# A minibinder against a bacterial xylose isomerase-like TIM barrel protein

The starting design was a 94-residue helical minibinder set against loops and strands of a bacterial xylose isomerase-like TIM barrel domain-containing protein. Nothing was measured; all structures and outcomes here were computed predictions.

Target sequence: MRFGMSGAFLPANMDDFTVETARRVRALGFSGIFTRFRANDPFQTSKAQCGRVRDILSGEGLRMYQTTGYWQCLIHPDETHRRQAVRTLSEALRVAGDLGSRGIDTGPGSLSPTGPWNPHPDNWSPKSREQLVRSLRECAKAAEDHNVFLSMEGHQLVTLEDAEVTKEVLDAVGSRFVRCDFDPVNWITLKTVFQTGPAVDQMVDTLVHRIVSAHAKDILIEDRLTLHLETVPSGRGLLDYRTFLRRVEALDPDYPVIVEAAGEKDLPQVRAFLRRTAGELGIQVIGPE

Starting binder sequence: SKEEEIKEFIEKSPDKKQRELGKQLLRILKVANGDLSPEAQKLFDEIAKIIMEHKEPKFSEEEKEKLKKLGRKLSENDGRLYVNYLNIVYLVFQ

This is the structural model for those sequences.
């Protein structure tokens, strides 16, 4: 199993990524990164800028597991907006390829005016699902051309609301380059929050090798009159990490498990938790190289 | 040539999944662009041999595990090939 990190001290502008940045990742014991480079417009990002980052990572024995942060509304009902979303994501796929990334992480978008992961009742509509399949078929050409995965992440508030809908959408797209980024916390509900082991089992049984990467965060339920599910760092919640790591390892020992929702000060504890859990399961942790 | 051998395999394979596996082998050669290390070339040749010896995608559990191990070693030697290796795994385990 490979552990990667995201956020923290990783810069928003790829021109600020340095050998020191890579050495800090390595010193924390991660073998790769997940970064959005949100200050870099994909249409203005050169192959040379990407090559510099790729060469720094390679020189320190690290890998680019994913890029992200190019969240587009792939479900937009207006064709002009939807086509622009496809163009932007297709260009981001070129950038991911030039960075030497295994793939890009993205979601379906949202019809909410407040953000790409925010709730809107039409996110679940048949029309939104139709638009998503159309958009992903169009983006699949860029994923193939640049030899990267377009890894779709779901959430119960968006069109990819569970593992079964995600399987159906990916199968309808019909491209081996459009796969799943598995973040089980995003699909934990009030009904499953105390049964996260069986929930993870059902998700992996549904998706199987459609999964090509995973995100590691955690979830708890707060003790309130109106129930709340909250994201917390790995090891501080109710996610059955023994089931989660065992199931991902069984799919492929080279799959990246990428830490999310942890600030820099939390990373040592999260890393220690993940390595201890992997050790108890007999899982070999691979890299840094 | 290995490329010609793989093209012939694709053309003569009646099974869609075997043709897709052959296409992934051709894509590895395209991505590598003649720039495989001697170790990576040996790993690729062994993967291609296992795949092309089957008329149907009926791999034993031992063969599936061997393809996973070889593909992992190949992608460790040449990170450009990671996606193509995983597409082979996807097809073999379907």
């Amino acid at each position: 199993m490979r552990f990667g990190m995201s956020g923290a001290f990783l810069p928003a502008n790829m021109d600020d990524f340095t050998v020191e940045t890579a050495r800090r990742v390595r010193a924390l014991g991660f073998s790769g990164i997940f970064t959005r480079f949100r200050a870099n417009d994909p249409f203005q990002t050169s192959k040379a800028q990407c090559g510099r980052v790729r060469d720094i990572l390679s020189g320190e024995g690290l890998r680019m597991y994913q890029t992200t942060g190019y969240w587009q509304c792939l479900i937009h009902p207006d064709e002009t907006h939807r086509r622009q979303a496809v163009r932007t994501l297709s260009e981001a796929l070129r950038v991911a390829g030039d960075l030497g990334s295994r793939g890009i992480d993205t979601g379906p978008g949202s019809l909410s005016p407040t953000g790409p992961w925010n709730p809107h009742p039409d996110n679940w509509s048949p029309k939104s699902r139709e638009q998503l399949v159309r958009s992903l078929r169009e983006c699949a050409k860029a994923a193939e051309d640049h030899n990267v995965f377009l890894s779709m992440e779901g959430h119960q508030l968006v069109t990819l609301e569970d593992a079964e809908v995600t399987k159906e959408v990916l199968d309808a797209v019909g491209s081996r380059f459009v796969r799943c980024d598995f973040d089980p916390v995003n699909w934990i509900t009030l009904k499953t929050v105390f049964q996260t082991g069986p929930a993870v089992d059902q998700m992996v049984d549904t998706l199987v090798h459609r999964i090509v990467s995973a995100h590691a965060k955690d979830i708890l339920i707060e003790d309130r009159l109106t129930l709340h599910l909250e994201t917390v760092p790995s090891g501080r919640g109710l996610l059955d990490y023994r089931t989660f790591l065992r199931r991902v390892e069984a799919l492929d020992p080279d799959y990246p498990v990428i830490v999310e929702a942890a600030g820099e000060k939390d990373l040592p504890q999260v890393r220690a938790f993940l390595r201890r859990t992997a050790g108890e399961l007999g899982i070999q942790v691979i890299g840094p190289e | 040539s290995k490329e010609e051998e793989i093209k012939e395999f694709i053309e003569k394979s009646p099974d869609k999944k075997q043709r897709e596996l052959g296409k992934q082998l051709l894509r590895i050669l395209k991505v590598a662009n003649g720039d495989l290390s001697p170790e990576a070339q040996k790993l690729f040749d062994e993967i291609a041999k296992i795949i092309m010896e089957h008329k149907e995608p009926k791999f034993s559990e031992e063969e599936k595990e061997k393809l996973k191990k070889l593909g992992r070693k190949l992608s460790e030697n040449d990170g450009r090939l990671y996606v193509n290796y995983l597409n082979i795994v996807y097809l073999v385990f379907q």

Binder helix 5 lay across the target's N147, F149, R179 and H209. Helix 2 formed salt bridges with target E144 and R176, while helix 4 rested beside the target's acidic loop of D252, P253 and D254. Each variant changed the template, meaning the best binder so far.

## Helices 4 and 5

The first variant changed S to A at position 75, where the helix 4 serine had grazed target R63 and D254. The predicted call: worse. Alanine made no lasting contact, and binder R72 and V83 lost their packing on target D254 and V148, respectively. The hydroxyl may have helped seat the helix.

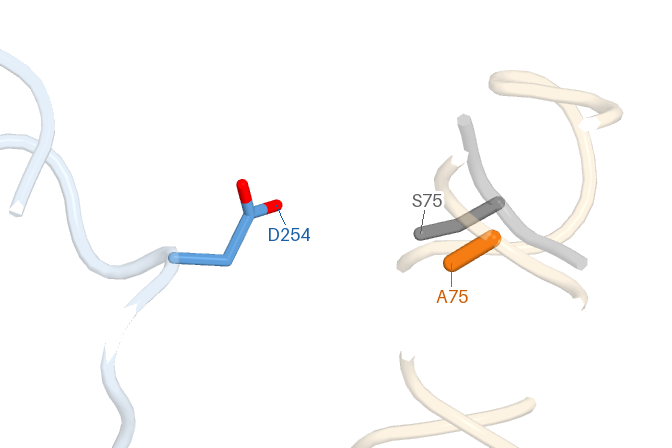
S to A at position 75 near target D254, with the old side chain gray, the new one orange and target residues blue. Each close-up shows one of several predicted models, with close polar atoms joined by dashes; the description keeps to bonds found in a majority of the models.

L to K at position 91 replaced a helix 5 leucine that lay against target R176. Owing to this change, the modelled complex weakened greatly. No reliable pose emerged, but a positive lysine beside that arginine would plausibly have been repelled.

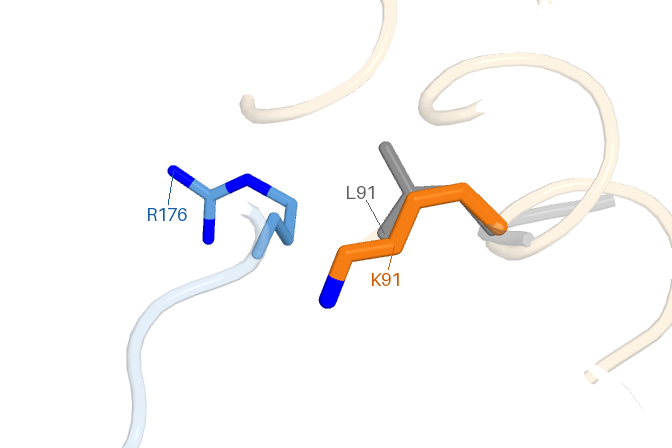
L to K at position 91, overlaid on the template's pose beside target R176.

Y to N at position 82 came with N to R at position 87. The tyrosine had hydrogen-bonded to target R102 and packed against it, F149 and D254; the asparagine had hydrogen-bonded to target R179. What the pair did, basically, was sharply reduce predicted binding. The binder could not be placed with confidence. Lost aromatic packing or repulsion from target R179 could have been responsible.

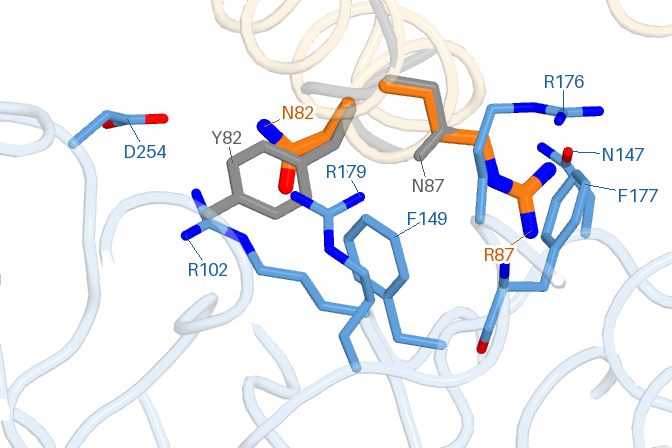
Y to N at position 82 and N to R at position 87, overlaid on the template's pose near target R102, F149 and R179.

K to R at position 68 was paired with V to A at position 83. The helix 4 lysine had brushed target A250 through P253, and the valine had nestled against target N147, V148, F149 and F177. Grafting both onto the template left its predicted grip about the same. Binder R68 formed a salt bridge with target D252 and a hydrogen bond to the L251 backbone. However, A83 no longer reached target V148, and binder R27 lost its salt bridge and packing with target E144. Gains and losses may have cancelled.

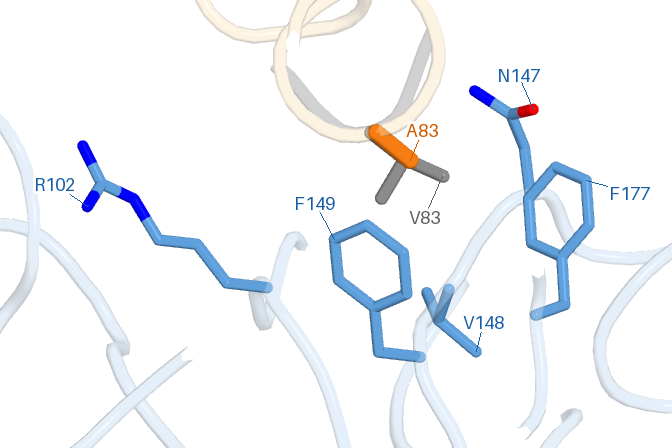
V to A at position 83 among target N147, V148, F149 and F177.

K to R at position 68 was also combined with F to E at position 93, whose ring had leaned on target H209. The pair could be called neutral for predicted binding. Neither new residue held a contact, and binder Y90 slipped off target R210. The ring therefore seemed dispensable, and the R68 salt bridge unreliable.

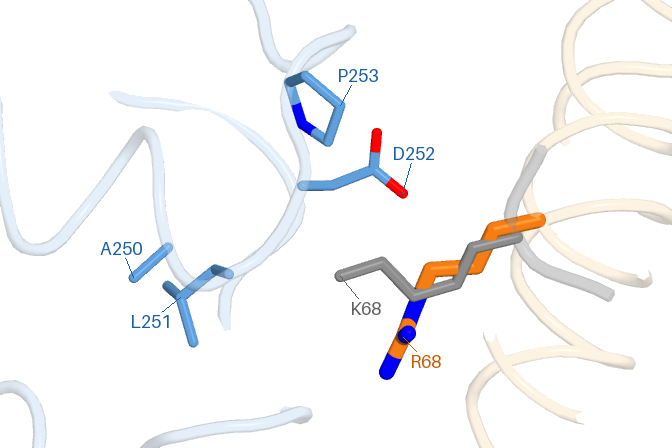
K to R at position 68 beside target A250, L251, D252 and P253.

R to A at position 72 and R to M at position 80 replaced one arginine resting on target P253 and D254 and another, in a binder loop, whose backbone hydrogen-bonded to target N147. Our calculations indicated that the pair strongly disfavored complex formation. There was no trustworthy pose to inspect, though removing positive charge near the acidic loop may have contributed. The starting design remained the template.

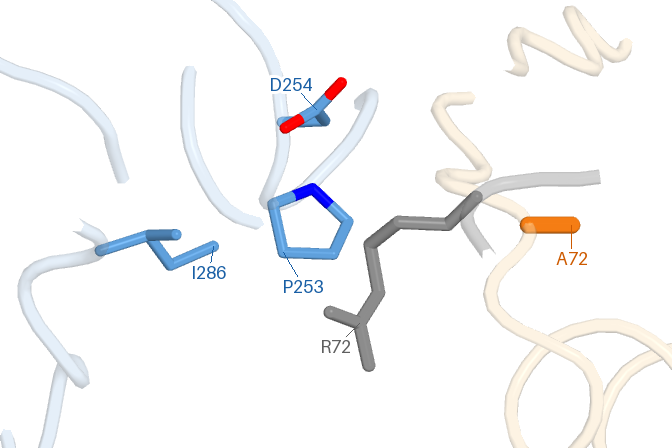
R to A at position 72, overlaid on the template's pose near target P253, D254 and I286.

## The acidic loop and the F149 patch

Y to R at position 85 replaced a helix 5 tyrosine that hydrogen-bonded to target D252. The predicted call: far better. Arginine formed salt bridges with target D252 and D254, and binder K68 gained a hydrogen bond to the target's A250 backbone, although binder L86 left target V212. The broad, positive guanidinium group probably suited the paired carboxylates. This variant became the template.

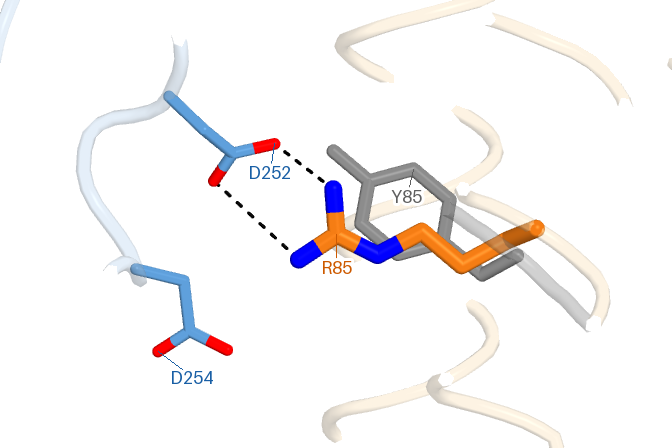
Y to R at position 85 facing target D252 and D254.

R to P at position 85 and F to Y at position 93 exchanged that bridging arginine and the ring on target H209. With these changes, the computed complex weakened considerably. Y93 still met H209, but proline held no target contact. Binder Y82 lost its hydrogen bond to target R102, and V83 came away from target V148 and F177, while binder E76 gained a salt bridge to target R2. Besides removing a charge, proline may have distorted helix 5.

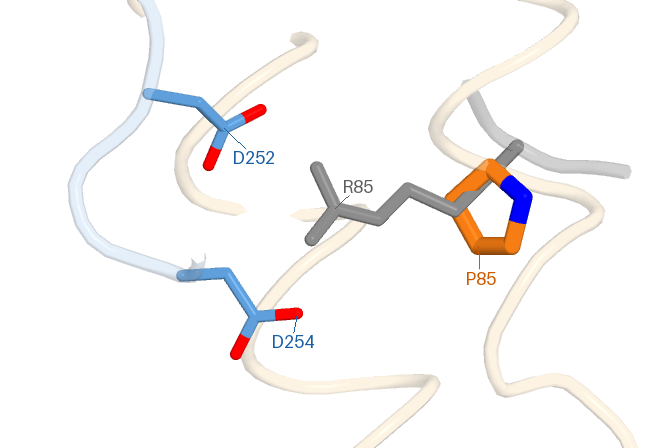
R to P at position 85 beside target D252 and D254.

V to E at position 83 and L to F at position 86 altered two residues seated on target F149, the leucine also touching target Y255. In essence, they cut predicted binding severely. No dependable pose was found. Burying a carboxylate on a largely nonpolar patch was a plausible cost, as was crowding by the larger ring.

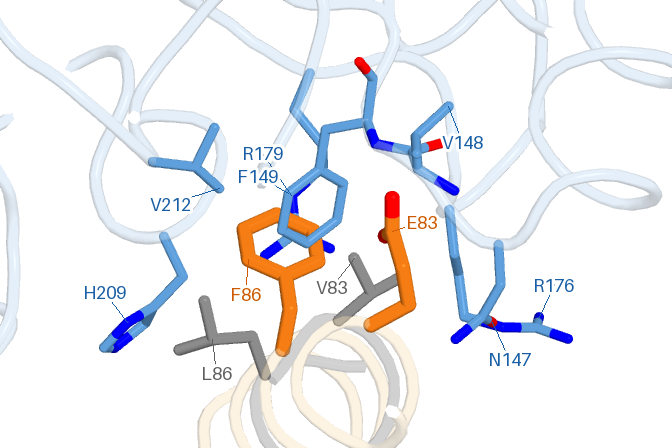
V to E at position 83 and L to F at position 86, overlaid on the template's pose near target N147, F149 and V212.

R to K at position 85 put a different positive residue in place of the arginine bridging target D252 and D254. Grafting it onto the template greatly loosened the predicted grip. Yet lysine kept both salt bridges, and binder Y82 and L86 gained packing on target D254 and V212, respectively. The contacts did not explain the drop.

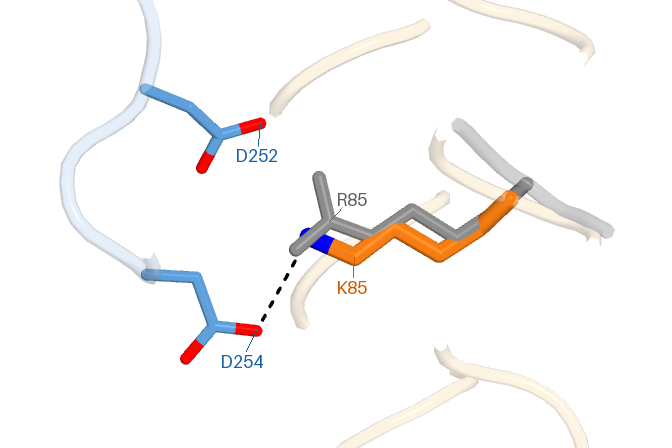
R to K at position 85 facing target D252 and D254.

R to M at position 85 came with V to I at position 89, replacing the same arginine and a valine lying on target H209. This pair counted as a heavy loser for predicted binding. Neither new side chain engaged the target steadily, and the salt bridge from binder E20 to target R176 disappeared. Either change could have been responsible.

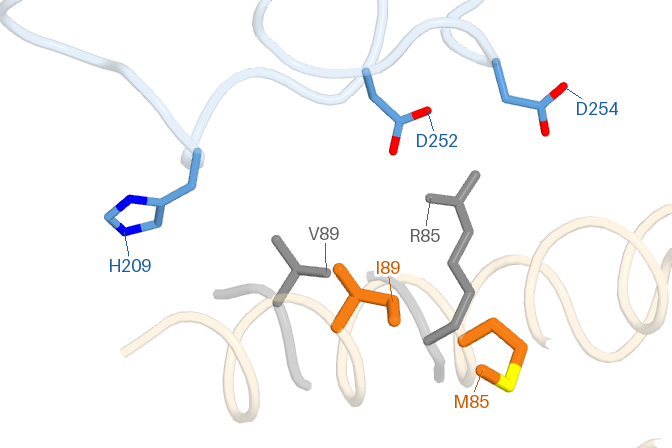
R to M at position 85 and V to I at position 89, with target H209, D252 and D254.

R to F at position 85 swapped the salt-bridging arginine for an aromatic ring. The calculations indicated that this strongly disfavored complex formation. Phenylalanine found no stable partner, and binder K68 lost its hydrogen bonds to the target backbone at A250 and L251. A ring without a polar group presumably offered the aspartates little. The template kept R85.

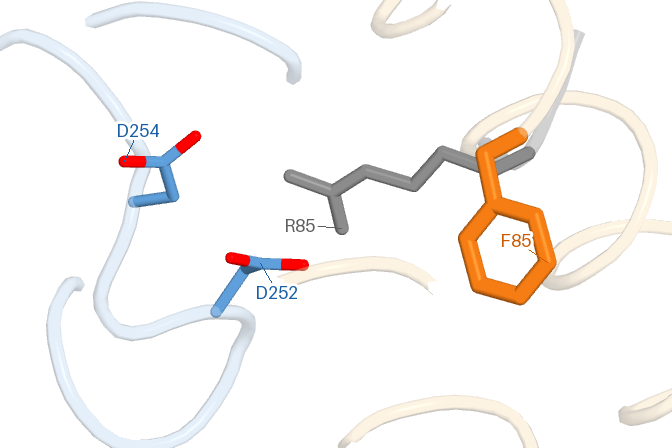
R to F at position 85 beside target D252 and D254.

## Around target R176, H209 and the aspartates

On helix 2, E to L at position 20 accompanied Q to E at position 24. The glutamate had formed a salt bridge with target R176, which the glutamine had only skimmed. The predicted call: better. E24 took over the bridge and L20 made only glancing contact, while binder R27 and R80 lost hydrogen bonds to target N147. Position 24 may have presented the charge more favorably, though neither change was tested alone. Both entered the template.

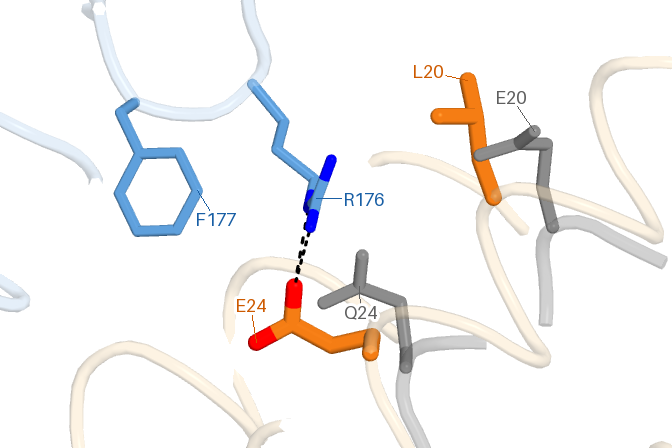
E to L at position 20 and Q to E at position 24 near target R176 and F177.

R to Y at position 85 returned the starting residue in place of the arginine paired with target D252 and D254. After this change, the modelled complex held about as before. Tyrosine hydrogen-bonded to D252 and packed against it, and binder L86 regained target V212. The contacts did not show why arginine's earlier advantage had vanished, but its value apparently depended on the rest of the binder. The template was unchanged.

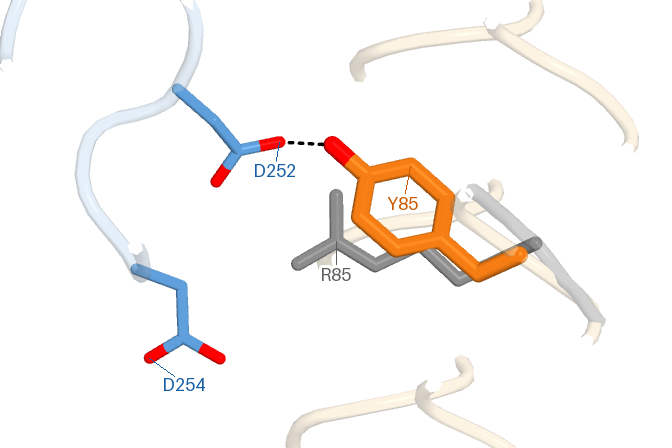
R to Y at position 85 facing target D252 and D254.

L to Y at position 91 and F to L at position 93 replaced residues resting on target R176 and H209, respectively. Their basic effect was a steep fall in predicted binding. Both new residues kept those partners, but the binder shifted, V89 left target H209, and K68 lost its bonds to the target backbone. The altered shapes may have unseated helix 5.

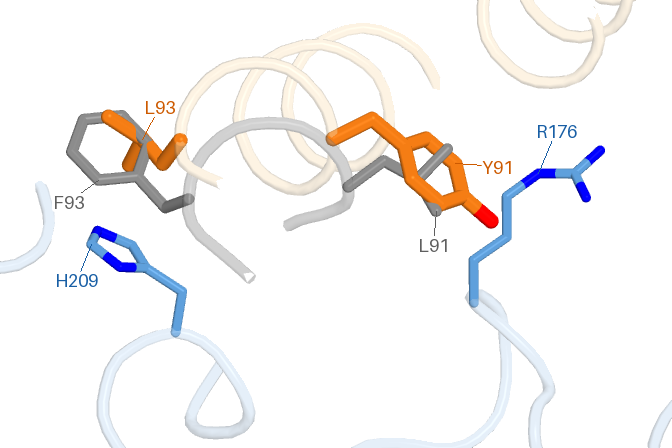
L to Y at position 91 and F to L at position 93 beside target R176 and H209.

L to F at position 86 was combined with Y to H at position 90. The leucine had touched target F149 and Y255, and the tyrosine had spanned target R176, R179, H209 and R210. Adding these to the template left its expected grip much looser. F86 also reached target V212, and H90 hydrogen-bonded to target R179 and kept H209, but missed R176 and R210. Reduced coverage at 90 or extra bulk at 86 could have outweighed the new contacts.

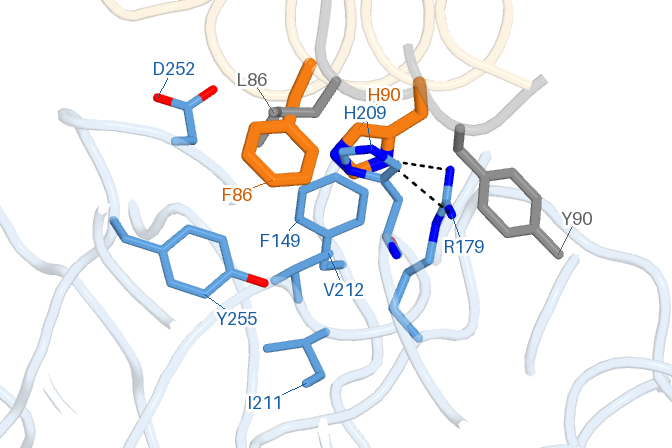
L to F at position 86 and Y to H at position 90 among target F149, R179, H209, V212 and Y255.

E to R at position 76 was paired with F to E at position 93. The helix 4 glutamate had lacked a steady partner, and the phenylalanine had lain on target H209. We would call the pair a winner for predicted binding. R76 packed against target D254 and formed a salt bridge with it, despite nearing the target's positive R2. E93 stayed on H209, while binder K68 lost its bonds to the target backbone. Reversing the charge beside the acidic loop was a plausible cause, though it was not isolated. Both changes were kept.

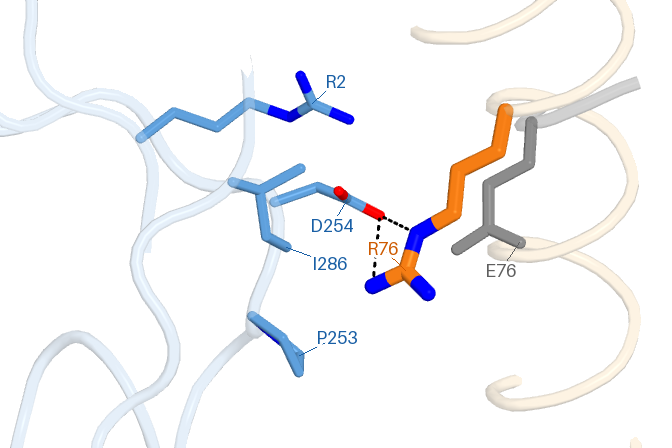
E to R at position 76 near target R2, P253 and D254.

## The whole interface

The best design carried L20, E24, R76, R85 and E93. It had a confidently predicted interface and ranked far above the start.

Final binder sequence: SKEEEIKEFIEKSPDKKQRLLGKELLRILKVANGDLSPEAQKLFDEIAKIIMEHKEPKFSEEEKEKLKKLGRKLSRNDGRLYVNRLNIVYLVEQ

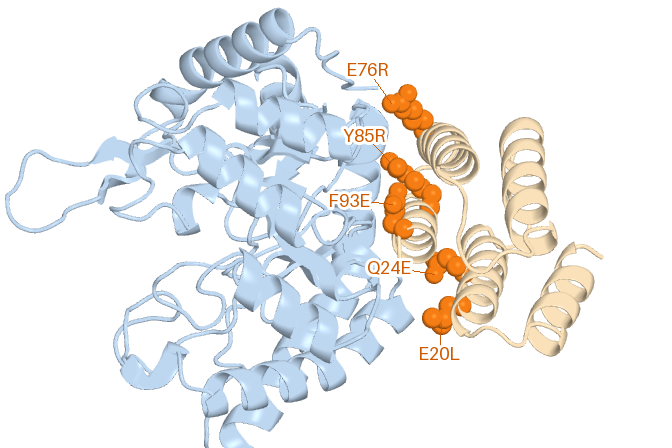
The final complex, with the target pale blue, the binder pale orange and side chains that differ from the start as orange spheres.

The predictions favored an interface carried by binder helix 5: aliphatic V83 and L86 on the target's F149 patch, L91 against target R176, tyrosines at 82 and 90, and N84 and N87 hydrogen-bonding to target N147 and R179. Most of these preferences rested on paired changes or contacts alone. Around that core, they favored complementary charges, with glutamate at 24 facing target R176 and arginines at 72, 76 and 85 along the acidic loop. Tyrosine served about as well at 85 in one template, and position 93 tolerated glutamate.

The predictions argued against lysine or phenylalanine at 85 and lysine at 91. With less certainty, because the changes came in pairs, they also disfavored proline or methionine at 85, glutamate at 83, arginine at 87, and aromatic bulk at 86 or 91.